Student: The target is an N-acetyltransferase from Macrococcus: MTYYIRKATYDDIAEIQEVAKVSWHETYEGIIPADIQNKFLNESYNEEMLKKRIDKSILLVATYDNNIVGFVNLSYLLEGNKSLLMAIYILKAYQGKRIGSKLLSEARSYIDTNTKEVTFEVEVEKENTSAIQFYQSKNFVINEEYVDYFYDYPLQTVKMTMRL

The starting design is a 66-residue minibinder: MAALLFGLGRLSRMTYLFVFYLYLQDYYADPAHEEERREAMRRAMEMDAEEVERALEEVKELERRR

Here is the predicted structure of the unmutated complex.
Amino acid sequence: MTYYIRKATYDDIAEIQEVAKVSWHETYEGIIPADIQNKFLNESYNEEMLKKRIDKSILLVATYDNNIVGFVNLSYLLEGNKSLLMAIYILKAYQGKRIGSKLLSEARSYIDTNTKEVTFEVEVEKENTSAIQFYQSKNFVINEEYVDYFYDYPLQTVKMTMRL
Amino acid sequence: MAALLFGLGRLSRMTYLFVFYLYLQDYYADPAHEEERREAMRRAMEMDAEEVERALEEVKELERRR
Repeated sequence: MTYYIRKATYDDIAEIQEVAKVSWHETYEGIIPADIQNKFLNESYNEEMLKKRIDKSILLVATYDNNIVGFVNLSYLLEGNKSLLMAIYILKAYQGKRIGSKLLSEARSYIDTNTKEVTFEVEVEKENTSAIQFYQSKNFVINEEYVDYFYDYPLQTVKMTMRL
Repeated sequence: MAALLFGLGRLSRMTYLFVFYLYLQDYYADPAHEEERREAMRRAMEMDAEEVERALEEVKELERRR
């Protein structure tokens, strides 16, 4: 049994919401209060927002045995040849299987890097060392550290970039 | 409006930029408006988080009125 990656569709929205919810709760327990987590999830991963992400950005899902086990969300190129990596989430049982690497690689394939230099940007909470290590293994480097906010809740944040 | 105790509050600049980008793609979907879309995004890339939030609310208002 192997996994494969495809573009998300509207039929995937409920499963994407569940992956996001489970992954956020697991990642940020003890770091971000649960009510702040739920507020962000309800505003950033509601149906209207996910339809926009599906239609206007790169949103891919990883499937295993017809179940969604992870997803990636990447913007198309913004002005300045920058692309925003908004999310890579993979259910805990499916981590360590290079699914995140494949998701990132396939999402990047939607962006033309052969004719221009592109900068991929991601923000990571500073205590999320596994995510930082994952991005460093993909040639992202830390550029800045700052305090950022989730509904006025402060969060120590690093901005990481990778240039292709 | 009891201060909307669970209102938006401040979010990250990158989150506001991404949501602004999504709304611009909807509002300026017509290819004839590509230059307007690019210019609006160019300006937003130079803004701080509060400025991007205001720009986002303007686009959301424009989209709502269409």

Where do they meet?

Tutor: The binder's first helix lies across the target's Leu78, Leu84 and Met86 and alongside its basic Lys52, Arg53 and Lys56. The preceding loop meets target Tyr149 to Asp152, and the second helix reaches target Glu79. All structures and effects here come from comparing computed models, not from measurement.

Student: What happens with R10Q/F18V/L22Q?

Tutor: Binder Arg10 forms a salt bridge with target Asp152, while Phe18 and Leu22 cover target Met86, Arg53 and Lys56 between them. Predicted affinity falls sharply. No reliable pose emerges; lost charge and lost nonpolar bulk may both contribute.

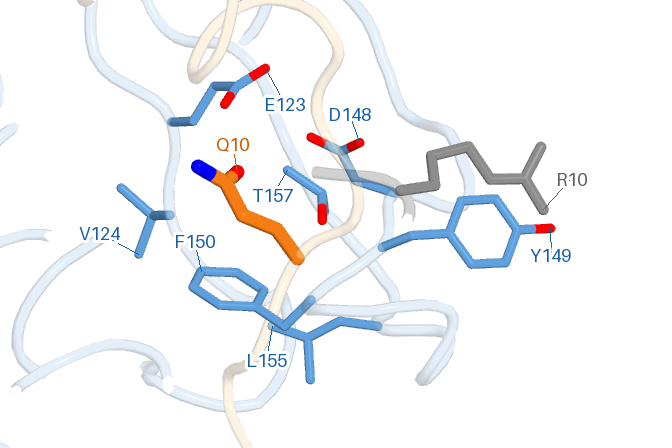
R10Q is overlaid on the earlier pose near target Tyr149 and Phe150, with the old side chain gray, the new orange and the target blue. Dashes in these pictures mark polar contacts in a single prediction; the text follows the consensus of the predictions, so the two can differ.

Student: And R13H/R42Y?

Tutor: Binder Arg13 grazes target Asp148, and Arg42 rests on target Glu79. The modelled interaction gets weaker. Tyr42 keeps that contact, but His13 has no lasting partner and the binder shifts. Removing positive charges beside acidic residues is a plausible cause.

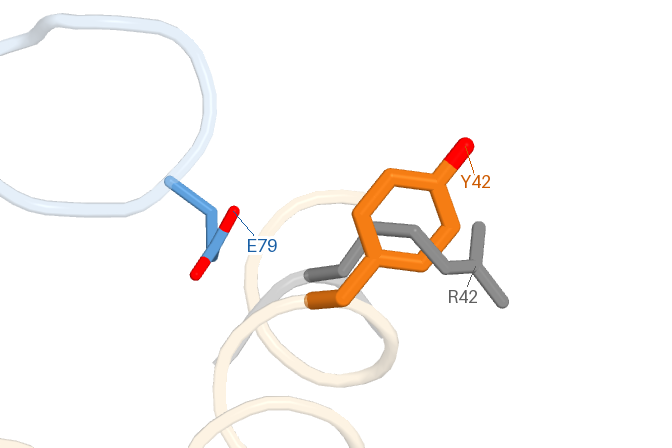
R42Y is shown beside target Glu79.

Student: What about L22I/E63A?

Tutor: Binder Leu22 lies against target Lys52, Arg53 and Lys56, and Glu63 pairs with that same Lys52. This mutant is predicted to weaken binding. Ile22 keeps its neighbors, but the binder's salt bridges from positions 63 and 10 disappear. Those losses, or isoleucine's poorer fit to a helix, could explain it.

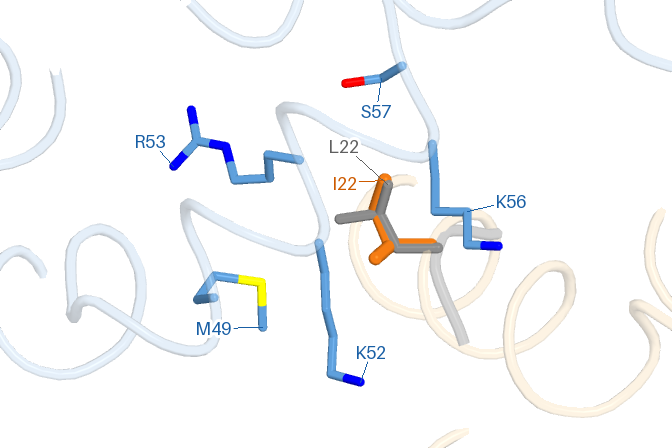
L22I is shown with target Lys52, Arg53 and Lys56.

Student: How does M14H/R38Y/M45Q fare?

Tutor: Binder Met14 sits on target Leu84 and Met86, Arg38 pairs with target Glu79, and Met45 touches target Leu78 and Lys82. The changes are predicted to destabilize the complex greatly. His14 and Tyr38 keep contact, but the Arg38 salt bridge goes, Gln45 disengages and the pose moves. A polar ring may suit Met14's greasy patch poorly, though its effect isn't isolated.

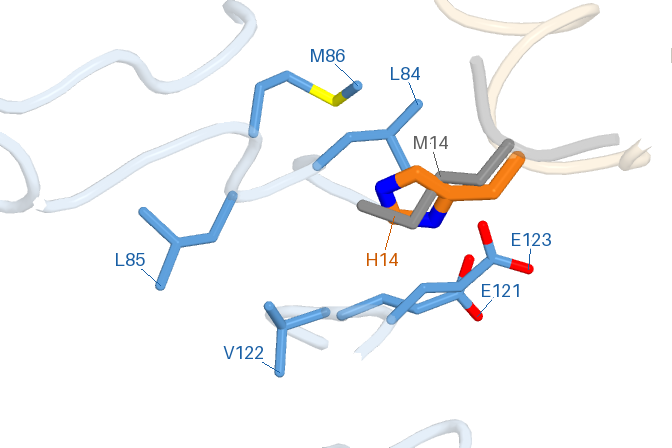
M14H is shown against target Leu84, Met86 and Val122.

Student: What does L11Y/Y21I do?

Tutor: Binder Leu11 touches target Tyr151, and Tyr21 hydrogen-bonds to the target backbone at Lys56 and Tyr76. The modelled interaction gets much weaker, with no dependable placement. Isoleucine has no hydroxyl for those bonds, and the larger Tyr11 might also crowd the loop.

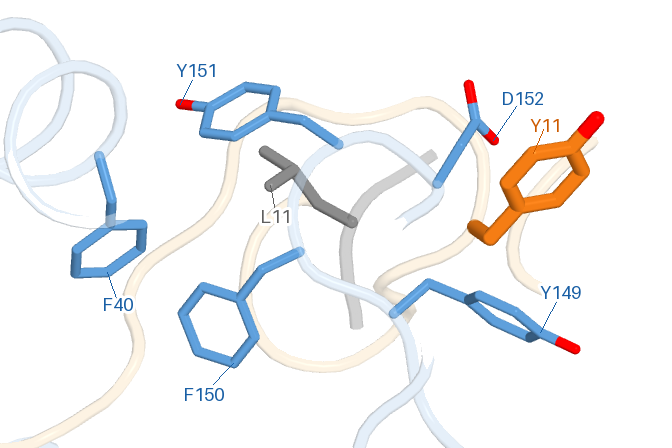
L11Y is overlaid on the earlier pose near target Phe40 and Tyr151.

Student: And Y21W/Q25E?

Tutor: Besides its hydrogen bonds, binder Tyr21 contacts target Ser75 and Leu78; Gln25 leans on target Lys56. Predicted affinity falls steeply. In a shifted pose, Glu25 gains a hydrogen bond to Lys56, but Trp21 retains only Leu78. Both replacements at position 21 suggest that tyrosine's shape and hydroxyl matter.

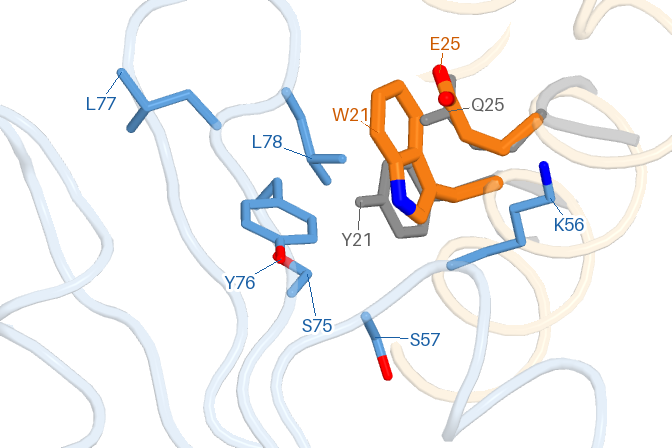
Y21W/Q25E is shown with target Lys56, Tyr76 and Leu78.

Student: What comes of F18S/Y23E?

Tutor: Binder Phe18 spans target Arg53, Ser57, Ser75 and Met86, and Tyr23 touches target Lys52. The pair is predicted to weaken binding. Glu23 forms a salt bridge with Lys52 as binder Glu63 loses its own, and Ser18 reaches only Met86. Serine probably leaves the ring's space unfilled.

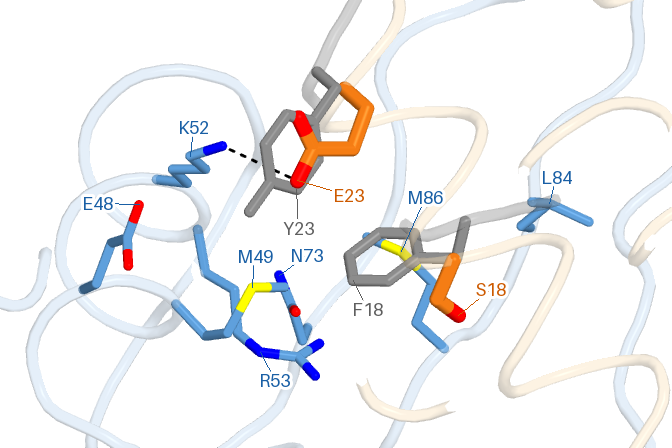
F18S/Y23E is shown with target Lys52, Arg53 and Met86.

Student: And F18D/L22I?

Tutor: Binder Phe18 and Leu22 both lie against target Arg53. Here predicted affinity falls a long way, and the model cannot place the binder with confidence. Even near an arginine, burying aspartate where a ring sat is likely to be costly.

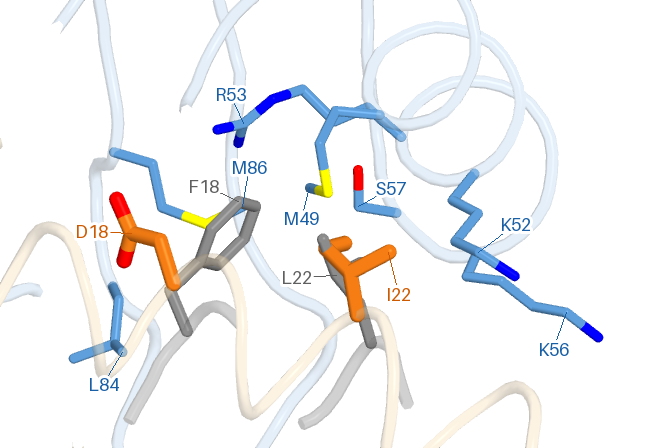
F18D/L22I is shown with target Arg53, Lys56 and Met86.

Student: What about L8S/V19F?

Tutor: Binder Leu8 only brushes target Lys39, Glu43 and Tyr151, and Val19 touches target Met49. This mutant is predicted to strengthen binding and becomes the baseline. Phe19 reaches target Ser44 as well as Met49, which binder Tyr23 now touches too, while Ser8 makes little contact. The ring plausibly fills spare room, although either change could contribute.

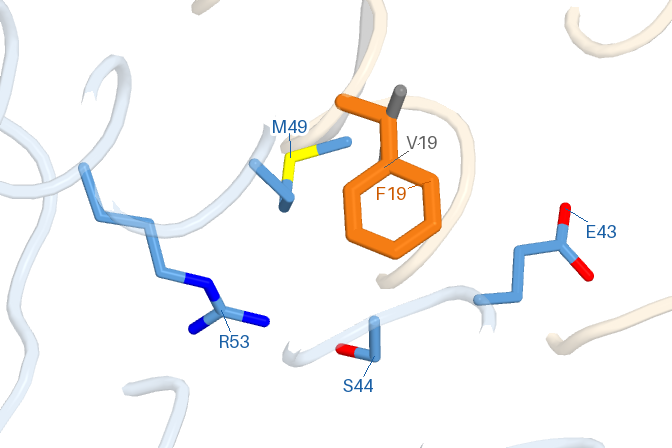
V19F is shown with target Ser44 and Met49.

Student: On that baseline, what does D26Y/M45Q/E63L do?

Tutor: Binder Asp26 pairs with target Lys52 and Lys56, Met45 touches target Leu78, and Glu63 pairs with Lys52 near target Glu48. The modelled interaction gets far weaker. Tyr26 lies on the lysines, Gln45 bonds to target Glu79's backbone, Leu63 loses contact and the binder moves. Removing both acidic partners of Lys52 may be costly.

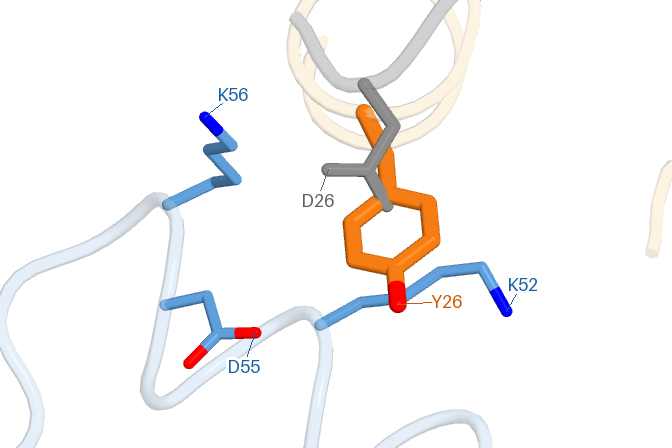
D26Y is shown with target Lys52, Asp55 and Lys56.

Student: And D26Y/E58A?

Tutor: Binder Asp26 has those salt bridges, while Glu58 has no regular target partner. Predicted affinity falls. Tyr26 rests on target Lys52, Asp55 and Lys56, and binder Tyr23 leaves target Met49. In this setting, ring packing seems a poor trade for charge pairing.

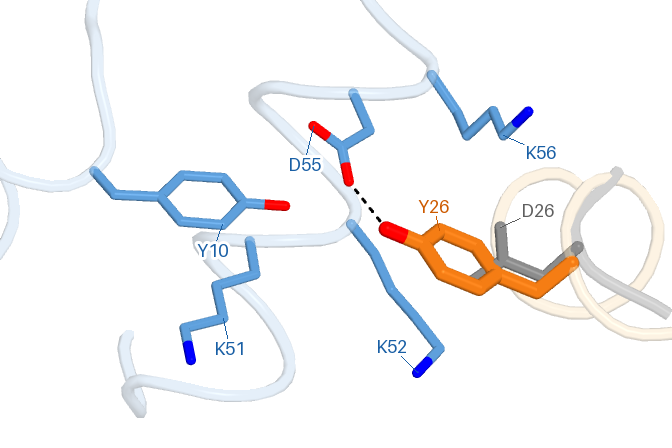
D26Y is shown among target Lys51, Lys52, Asp55 and Lys56.

Student: How about D26Y/M45Q?

Tutor: Again, binder Asp26 holds the target lysines and Met45 touches target Leu78. The pair is predicted to destabilize the complex severely. Tyr26 hydrogen-bonds to target Asp55 and Gln45 to target Glu79's backbone, but the pose shifts. The new bonds apparently don't offset the lost salt bridges.

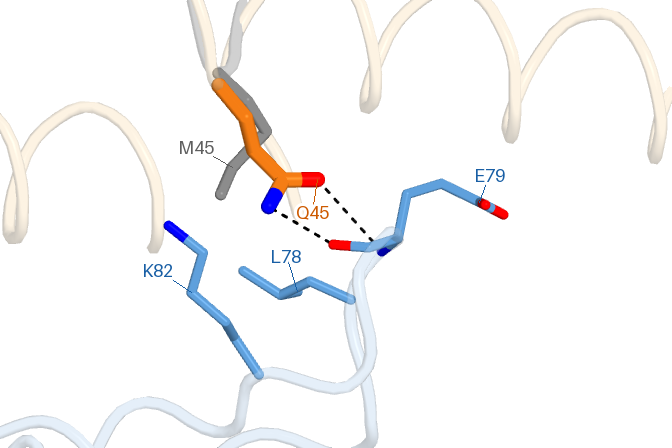
M45Q is shown with target Leu78, Glu79 and Lys82.

Student: What happens with M14R/Y23F?

Tutor: Binder Met14 covers target Leu84, Met86 and Glu121 through Glu123; Tyr23 touches target Met49 and Lys52. Binding is predicted to weaken drastically, leaving no trustworthy pose. Like histidine, arginine may be too polar for this patch despite the nearby glutamates, though Tyr23 also loses its hydroxyl.

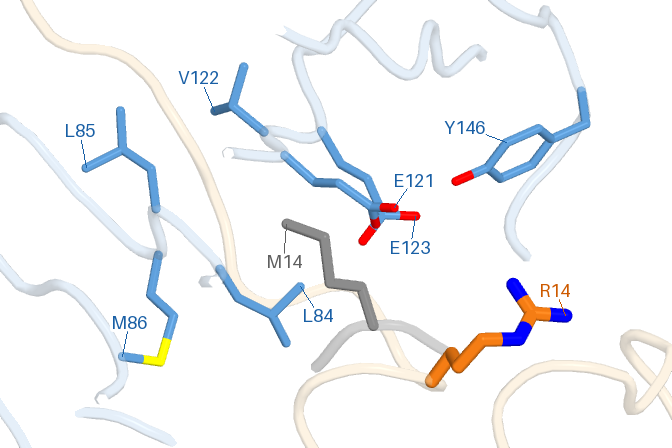
M14R is shown with target Leu84, Met86, Glu121 and Glu123.

Student: And G7N/G9H/L22W?

Tutor: The backbones of binder Gly7 and Gly9 bond to target Asp152, and Leu22 sits among the target's basic residues. The modelled interaction gets much weaker, and the binder's position becomes uncertain. The loop may need glycine's flexibility, or tryptophan may be too bulky.

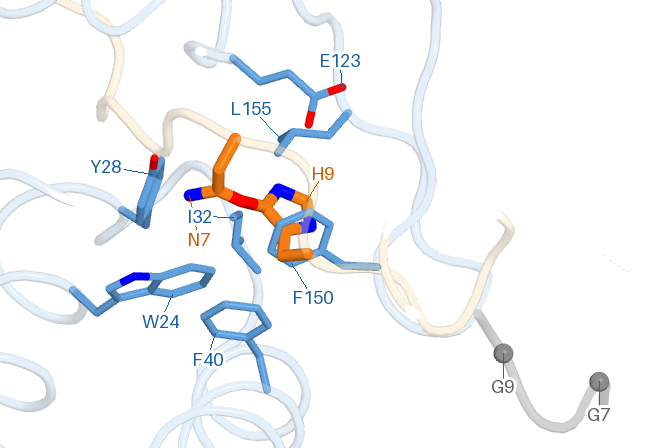
G7N/G9H is overlaid on the earlier pose near target Trp24, Phe40 and Phe150.

Student: What about M45Q/E63L?

Tutor: Binder Met45 touches target Leu78, and Glu63 lies near both target Lys52 and Glu48. Predicted affinity rises, so both changes join the baseline. Gln45 keeps Leu78 and hydrogen-bonds to target Glu79's backbone, while Leu63 stays clear of the target. The added bond and relief of repulsion from Glu48 may help. The earlier D26Y/M45Q/E63L mutant differs only by D26Y, so that change accounts for the gap between them.

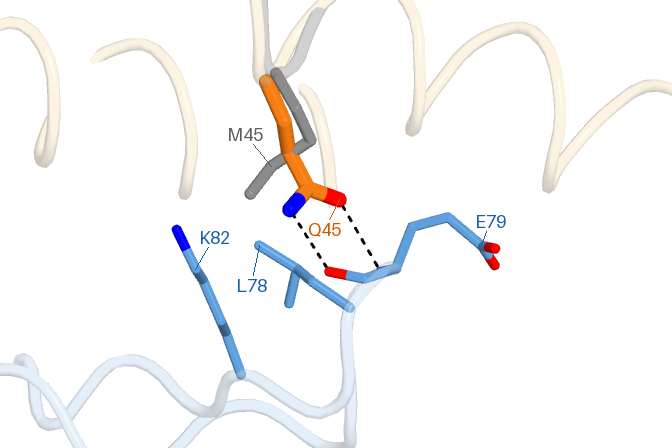
M45Q is shown beside target Leu78 and Glu79.

Student: And L5N/D26Y/E39R?

Tutor: Binder Leu5 and Glu39 have no consistent target contacts, and Asp26 still pairs with target Lys52 and Lys56. This mutant is predicted to stabilize the complex and becomes the baseline. Tyr26 lies on both lysines and bonds to target Asp55, Asn5 skims target Tyr149, and Arg39 has no stable partner. Since D26Y alone is unfavorable on this background, L5N, E39R or both must make the difference. The contacts don't explain how.

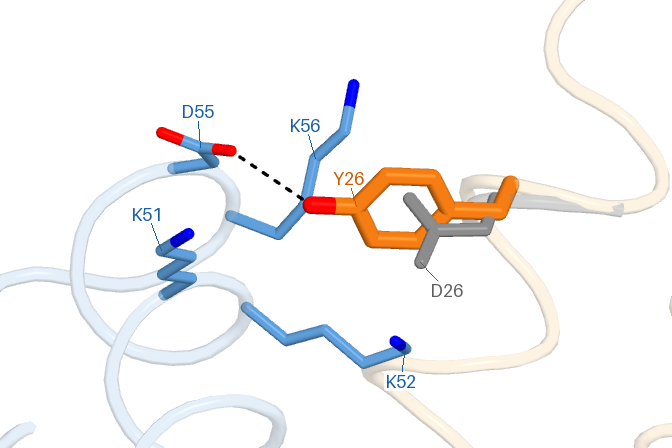
D26Y is shown beside target Lys52, Asp55 and Lys56.

Student: What does L17I/F18V/F19Y do?

Tutor: Binder Leu17 touches target Leu78 and Leu84, Phe18 reaches from target Arg53 to Met86, and Phe19 covers target Ser44 and Met49. Predicted affinity falls sharply. Tyr19 keeps its partners, but Ile17 hardly reaches Leu84, Val18 retains only Met86 and the pose moves. These beta-branched residues probably leave the center underpacked.

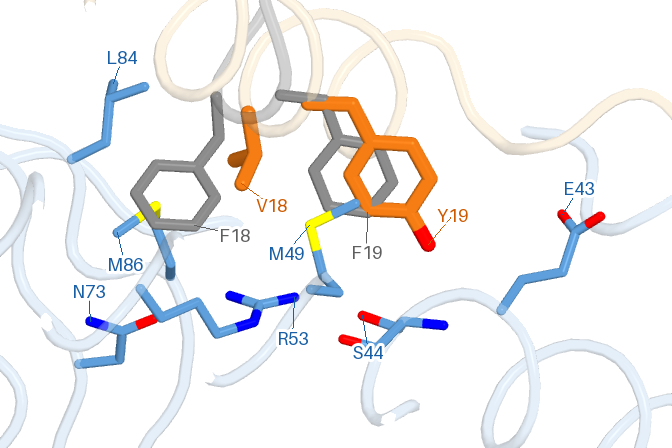
F18V/F19Y is shown with target Ser44, Met49, Arg53 and Met86.

Student: Which design is best overall?

Tutor: The one carrying L5N/L8S/V19F/D26Y/E39R/M45Q/E63L, which has a confidently modelled interface and is predicted to bind far more strongly than the start: MAALNFGSGRLSRMTYLFFFYLYLQYYYADPAHEEERRRAMRRAQEMDAEEVERALEEVKELLRRR

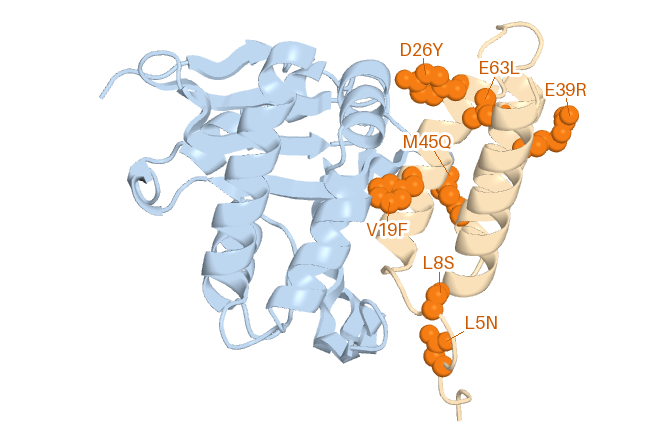
The final complex shows the target in pale blue and the binder in pale orange, with changed side chains as orange spheres.

Student: So what does this target want from a binder?

Tutor: The predictions favor a first helix with nonpolar Met14 and Leu17 around target Leu84, aromatic Phe18 between target Arg53 and Met86, and Phe19 over target Met49. Binder Tyr21 supplies a hydroxyl to the target backbone, and Leu22 fits among the target's basic side chains. Around target Glu79, they favor binder Arg38 and Arg42 for charge pairing and Gln45 for hydrogen bonding.

They disfavor mutants that shrink binder Phe18, make position 14 polar, or replace Tyr21, Leu22 or the loop glycines, although each such change comes with others. Beside the target lysines they favor binder Asp26, with tyrosine coming out ahead only alongside L5N/E39R, so a change is best judged in the sequence that will carry it.